The target is a helix-turn-helix transcriptional regulator from Streptomyces.

Target sequence: MIRSGGRGALSAPQAYALGHRLREVREEQGLTRGQAADAAALFPTWISQIEGGEIHDLETVRAYARALGARVTGPRVMGARTARVRRP

Starting nanobody, numbered sequentially along the chain: QVQLVESGGGLVQAGASLRLSCAASGSVDIDSVNIFGWYRQAPGKQRELVAAIVVLSGAANYADSVKGRFTISRDRAKNMVYLQMNSLKPEDTAVYYCNFASISPGSITRSWGQGTQVTVSS

Folding the sequences together gives this model.
């Protein structure tokens, strides 16, 4: 049962893409999953699940992103996916 | 100066319940904290994370040893985080701490409170 009023569910492709990008961000910072978990009050297995695209709750993925100092701008569901959003 | 104040510990028999509370003193708004965790440290052991909550959504995760028995929650209006501990076992005996953390490139800083002792007798 879903615990909160929010229903920010990610599709499987969205969860995979976001998870892969967050893995890259963590690695660019030189952090192991254990180090990121310890710093972020997260379990390493939770991070592995997020990075592997197994977590479809948007707010959980956003929380991990915030812990890395990164930003997820929400799931984008668009008919044509030719554009990429880039922010410094 | 920010302090986290844990309370609600005590000496109980196996099978009992306790509810731990974590208050942020010094005007810390838990809504500005991303993820909160409850940790415990038994004598001679390393401190371990037992439960974590994403403050804004309430999504939570748990160590396998406490799943189904412990529930982390927060009350954003009261600026409080809680740990409901049911079906307590002697193995749960430890000092319990609440905390949060952030990641900065090359630097990790944590602030720990005094903790609250939980002792479970068989």
């Amino acid at each position: 049962m879903i615990r909160s009023g929010g229903r920010g569910a990610l599709s499987a492709p969205q969860a995979y893409a976001l998870g892969h990008r967050l893995r890259e961000v963590r690695e660019e910072q030189g952090l192991t999953r254990g180090q990121a978990a310890d710093a972020a009050a997260l379990f390493p297995t939770w991070i592995s699940q997020i990075e592997g695209g197994e977590i479809h709750d948007l707010e959980t993925v956003r929380a991990y992103a915030r812990a890395l100092g990164a930003r997820v701008t929400g799931p984008r569901v668009m008919g044509a996916r030719t554009a990429r959003v880039r922010r410094p | 100066q920010v302090q986290l104040v844990e309370s609600g510990g005590g000496l109980v028999q196996a099978g009992a319940s306790l509810r731990l509370s974590c208050a942020a003193s010094g005007s810390v708004d838990i809504d500005s904290v991303n993820i909160f965790g409850w940790y415990r440290q038994a004598p001679g052991k390393q401190r371990e994370l037992v439960a974590a909550i994403v403050v804004l959504s309430g999504a939570a995760n748990y160590a396998d040893s406490v799943k189904g028995r412990f529930t982390i929650s927060r009350d954003r209006a009261k600026n409080m985080v809680y740990l409901q501990m049911n079906s307590l076992k002697p193995e749960d005996t430890a000092v319990y701490y609440c905390n949060f953390a952030s990641i900065s490139p090359g630097s990790i800083t944590r602030s720990w409170g005094q903790g609250t002792q939980v002792t479970v007798s068989s």

All structures and binding outcomes described here were computed rather than measured.

## Step 1: R110N

The binder carrying R110N was predicted to bind less well than its parent, the starting design. In CDR3, Arg110 had hydrogen-bonded to the backbone of target Asp38. The variant could not be placed reliably on the target, perhaps because asparagine was too short to keep that bond.

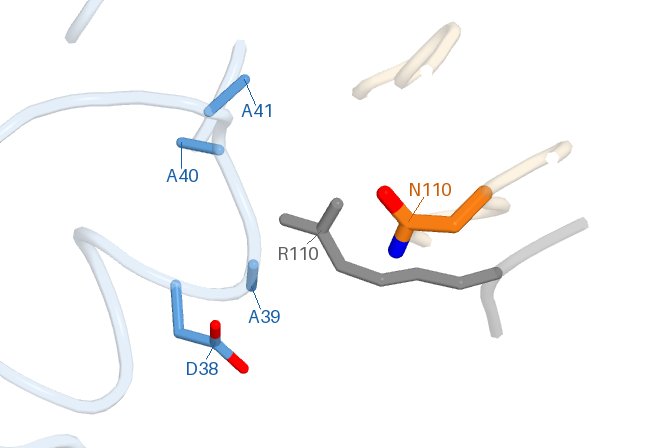
R110N overlaid on the parent's pose near target Asp38 to Ala41, with the old side chain gray, the new one orange and target residues blue. The close-ups each come from a single predicted structure, whose polar contacts are dashed; a bond that most other predictions lack is treated as absent in the text.

## Step 2: L56K and P105L

The L56K, P105L variant roughly matched the parent in predicted affinity and was not kept. In CDR2, Leu56 had grazed target Arg66, whereas Lys56 lay against the oppositely charged Glu59. In CDR3, Leu105 reached target Leu31 and Leu68, where proline had had no stable partner. Possibly offsetting this, target Ala63 lost its backbone hydrogen bond to binder Asn34 and its packing with binder Val54, which moved to target Glu59.

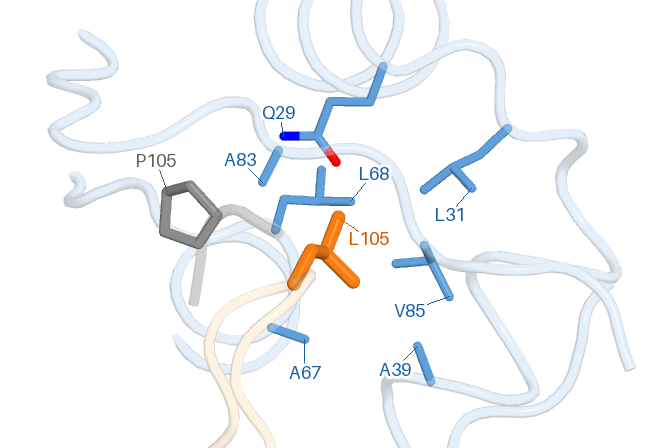
P105L, with the parent overlaid on the new pose, near target Leu31 and Leu68.

## Step 3: S104A and I108T

For S104A with I108T, predicted binding was essentially flat, so the parent stayed. Neither new CDR3 side chain held a contact, and Ile108 had only brushed target Ala39, so there was little to lose locally.

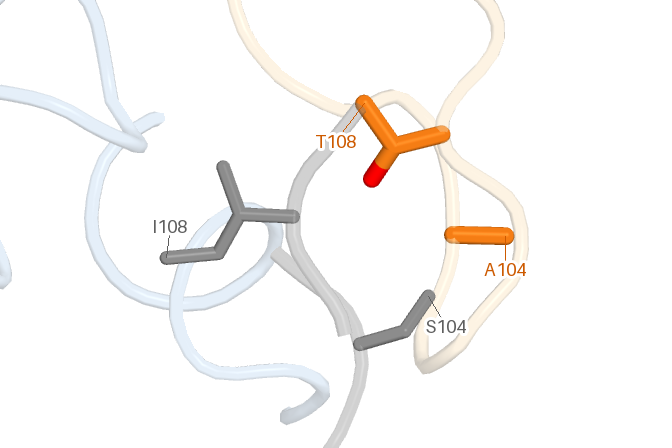
S104A and I108T, with the parent overlaid on the new pose and no target residue close enough to draw.

## Step 4: V54A

V54A appeared to impair modelled binding. Val54 in CDR2 had rested on Ala63 in a target helix, and the variant found no convincing placement. Alanine probably offered too little hydrophobic bulk to meet so small a partner.

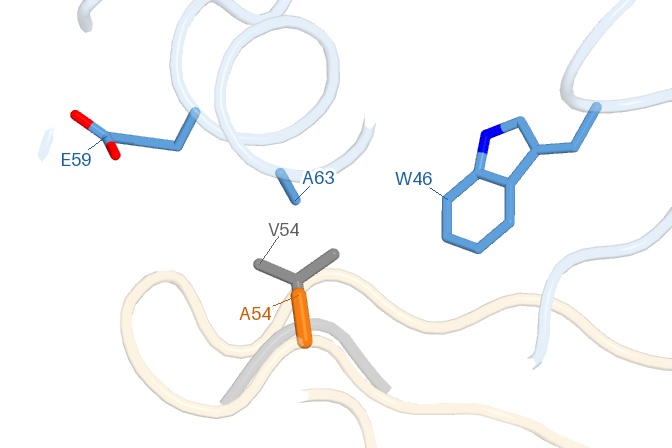
V54A overlaid on the parent's pose near target Trp46, Glu59 and Ala63.

## Step 5: A59S and S104A

Carrying A59S and S104A, the binder was predicted to bind about as well as the parent, which was retained. Ser59 in CDR2 turned a glancing contact with target Asp57 into a hydrogen bond, while Ala104 skimmed target Arg66. The pose shifted, however, and losses at target Ala41 and Ala63 may have cancelled any benefit.

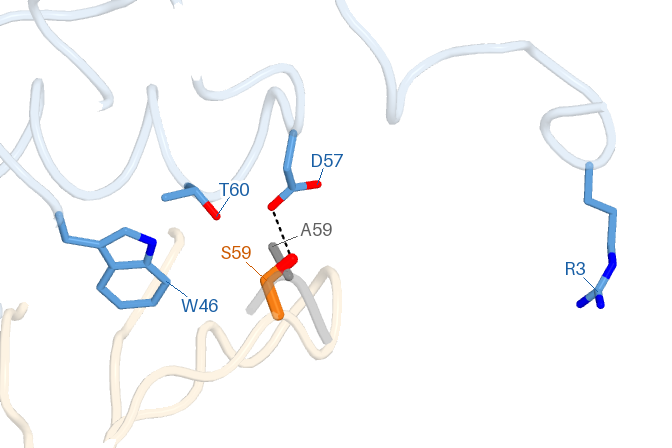
A59S near target Trp46, Asp57 and Thr60.

## Step 6: I103F

The I103F variant left predicted affinity about even and was set aside. Ile103 in CDR3 had made no lasting contact, whereas the larger ring reached target Ala39 and Ala67. Binder Asn34 and Val54 again gave up interactions with target Ala63, suggesting a trade of one set of contacts for another.

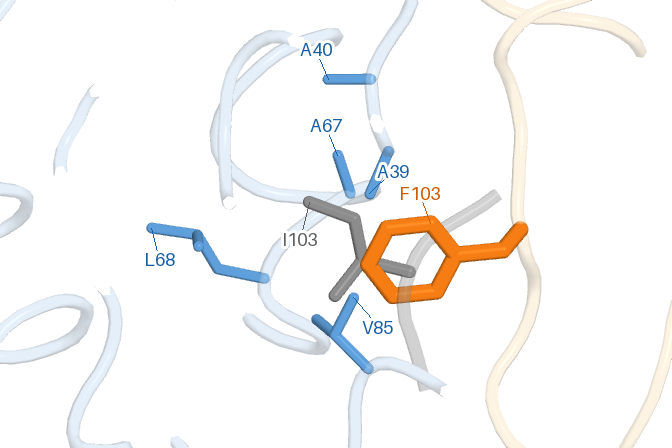
I103F, with the parent overlaid on the new pose, near target Ala39 and Ala67.

## Step 7: A60L

With A60L, predicted binding went down. Ala60 in CDR2 had only just reached target Trp46. Leucine can pack well against an indole, but this variant had no dependable pose, so there may have been too little room.

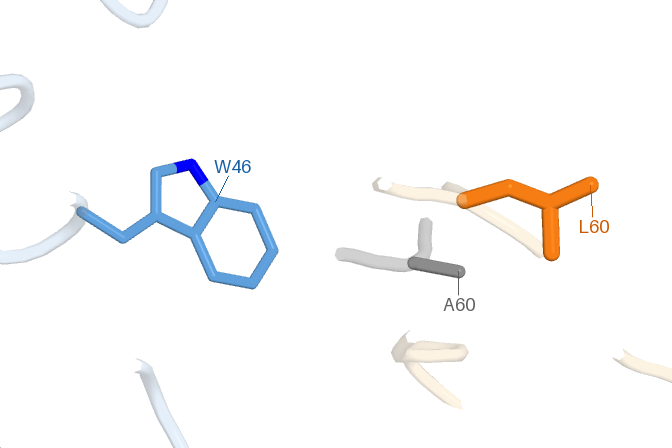
A60L beside target Trp46.

## Step 8: S102A

S102A seemed to have little effect on computed binding and was not carried forward. Ser102 in CDR3 had had no regular partner and alanine merely grazed target Ala39, so the hydroxyl was probably dispensable.

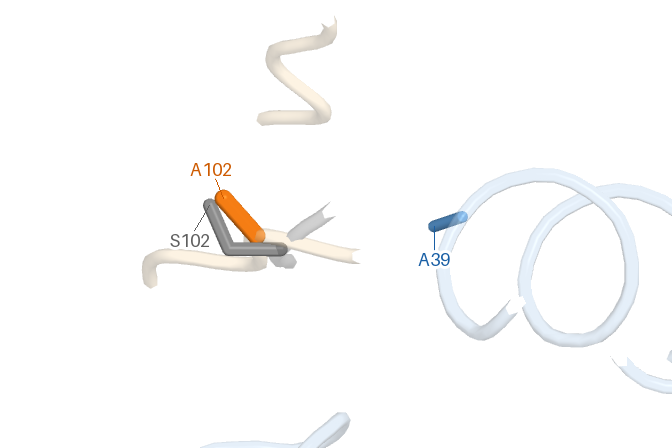
S102A beside target Ala39.

## Step 9: G58D and A59P

The binder with G58D and A59P fell far below the parent in predicted binding and could not be positioned with confidence. In CDR2, Gly58 had held no contact, while Ala59 had lightly touched target Trp46, Asp57 and Thr60. The new carboxylate may have repelled target Asp57, or either mutation may have strained the turn; their effects could not be separated.

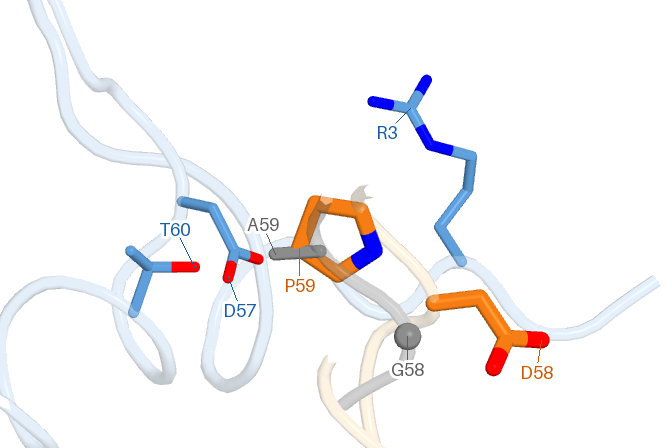
G58D and A59P near target Arg3, Asp57 and Thr60.

## Step 10: N61F

The N61F variant showed a large loss of predicted affinity. Asn61 in CDR2 had fitted against target Phe43 and Trp46, and no trustworthy complex emerged with phenylalanine. A rigid ring was probably too bulky here, despite the aromatic surroundings.

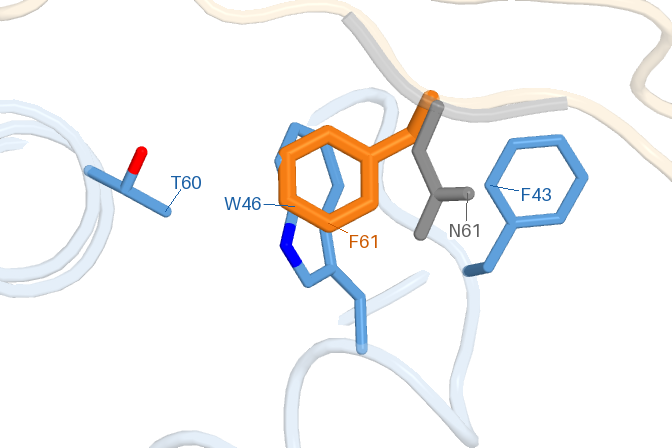
N61F overlaid on the parent's pose near target Phe43, Trp46 and Thr60.

## Step 11: F36R and A101M

For F36R with A101M, predicted binding was sharply down, and the placement became uncertain. Phe36 in CDR1 had made no persistent target contact, and Ala101 in CDR3 had brushed target Ala39 and Ala40. Arginine may have disturbed the nanobody's own packing, or methionine may have crowded the target helix, but neither was tested alone.

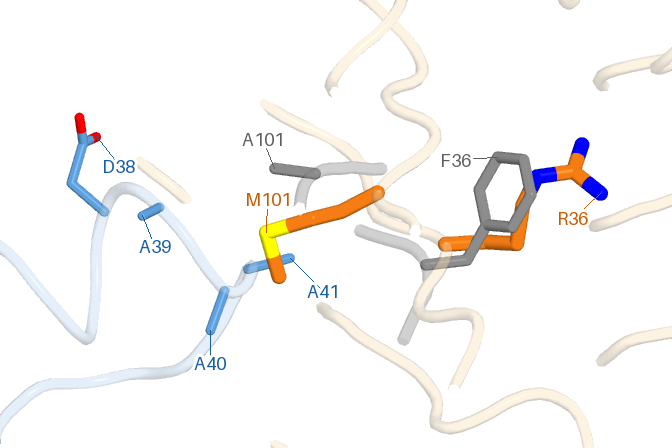
F36R and A101M overlaid on the parent's pose near target Asp38 to Ala41.

## Step 12: F36Y and P105L

F36Y with P105L appeared to improve modelled binding, and this variant became the parent. Tyr36, like phenylalanine, made no steady contact, while Leu105 gained packing on target loop residues Gly69 and Ala70.

The pose shifted. In CDR1, the Asp31 backbone hydrogen-bonded to target Arg66, and Val33 settled on target Arg62 and Ala63. Binder Asn34 let go of target Ala63, and binder Ile35 of target Ala41. Leucine's reach may have helped, but P105L had brought no gain alongside L56K, so the credit belonged to the pair.

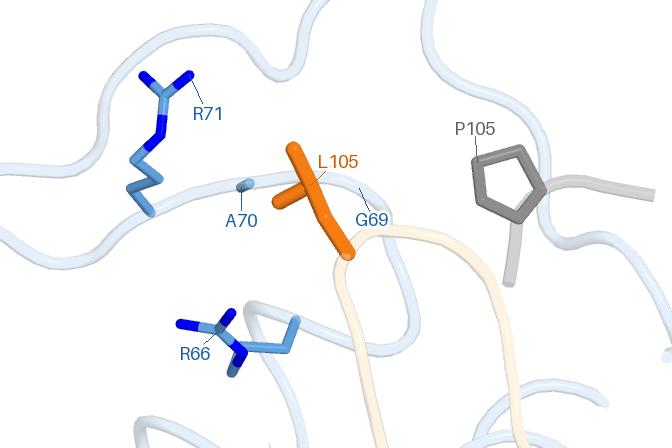
P105L, with the previous parent overlaid on the new pose, near target Arg66, Gly69, Ala70 and Arg71.

## Step 13: A52P

The binder carrying A52P was predicted to bind better than the new parent and replaced it. Ala52 in CDR2 had scarcely reached target Phe43 and Trp46, whereas proline packed against both, plausibly because its compact ring suits aromatic faces. Binder Ile35 also regained target Ala41, and the binder's framework Ala63 met target Phe43.

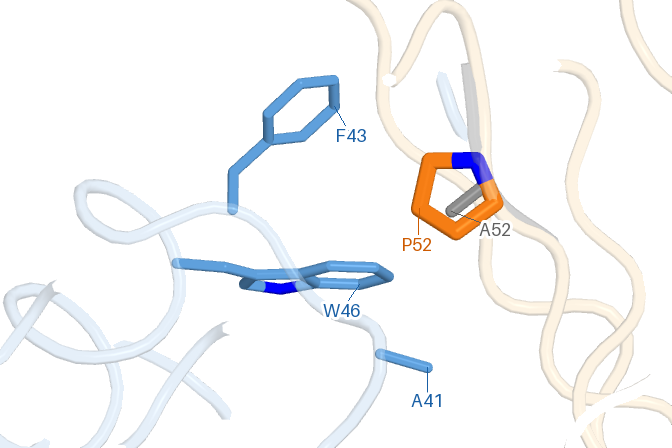
A52P near target Ala41, Phe43 and Trp46.

## Step 14: I108T

The I108T variant gained predicted affinity and became the parent. Ile108 had skimmed target Asp38, Ala39 and Ala41. Threonine both packed on Ala39 and hydrogen-bonded to its backbone, which an isoleucine side chain cannot do. Binder Ile103 added packing on target Ala63, and binder Arg110 on target Ala41. The same mutation had brought no gain with S104A in step 3, so its value probably depended on the intervening change of pose.

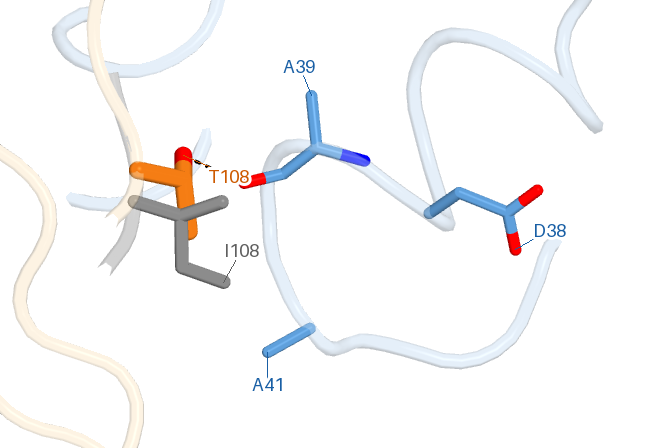
I108T near target Asp38, Ala39 and Ala41.

## Step 15: I103T

With I103T, predicted binding dropped, and the parent stood. Ile103 by now lay against target Ala40, Ala63, Arg66 and Ala67. Threonine kept only Arg66 and Ala67, and binder Thr108 lost its packing on target Ala39. This alanine-rich surface apparently preferred the larger, nonpolar side chain.

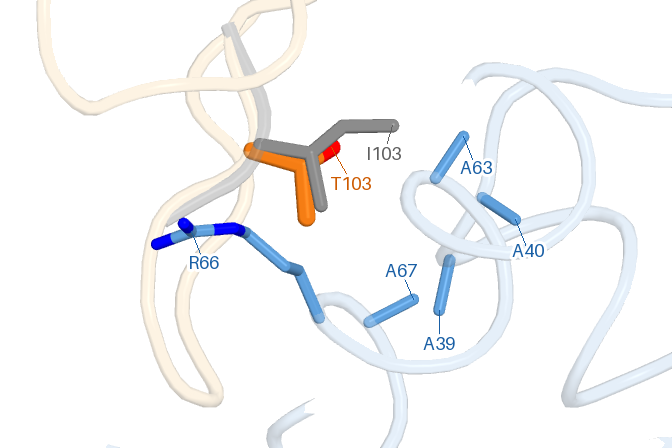
I103T among target Ala39, Ala40, Ala63, Arg66 and Ala67.

## Step 16: P52F and N61D

P52F with N61D appeared to weaken computed binding and was not kept. Both positions retained target Phe43 and Trp46, Phe52 added target Leu42, and Asp61 hydrogen-bonded to Trp46, so the local contacts did not explain the decline. The cost may have lain elsewhere, as binder Val33, Ile35 and Val54 lost target Arg66, Leu42 and Glu59, respectively. Neither mutation could be blamed individually.

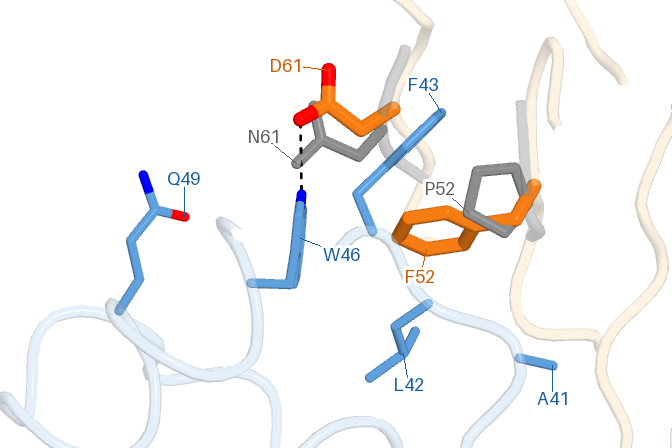
P52F and N61D near target Leu42, Phe43 and Trp46.

## What this target wants

The best design came from step 14 and carried F36Y, A52P, P105L and I108T. It was predicted to bind far better than the start, through a confidently modelled interface.

Final sequence: QVQLVESGGGLVQAGASLRLSCAASGSVDIDSVNIYGWYRQAPGKQRELVAPIVVLSGAANYADSVKGRFTISRDRAKNMVYLQMNSLKPEDTAVYYCNFASISLGSTTRSWGQGTQVTVSS

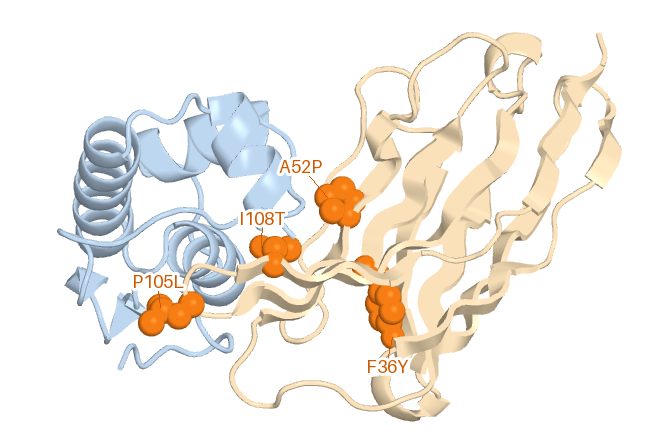
The final complex, with the target pale blue, the binder pale orange and side chains that differ from the start as orange spheres.

Against target Phe43 and Trp46, the predictions favored compact binder residues, Pro52 and Asn61, supported by framework Leu49 and Ala63 on Phe43 and by Ile35 on neighboring Ala41 and Leu42. Along the target helix from Glu59 to Ala67 and the loop beyond, they favored aliphatic side chains at binder Val33, Val54, Leu56, Ile103 and Leu105.

Polar groups were favored where they had a partner. Binder Thr108 and Arg110 reached the target backbone at Ala39 and Asp38, binder Ser57 bonded to target Asp57, and the backbones of binder Asp31 and Gly106 held target Arg66.

The predictions argued against shortening binder residues 54 or 110, adding hydrophobic bulk at 60 or 61, and making 103 small and polar. They also disfavored the pairs G58D with A59P, F36R with A101M, and P52F with N61D. New contacts often brought no gain when others were lost, so each side chain had to be judged in the pose it accompanied.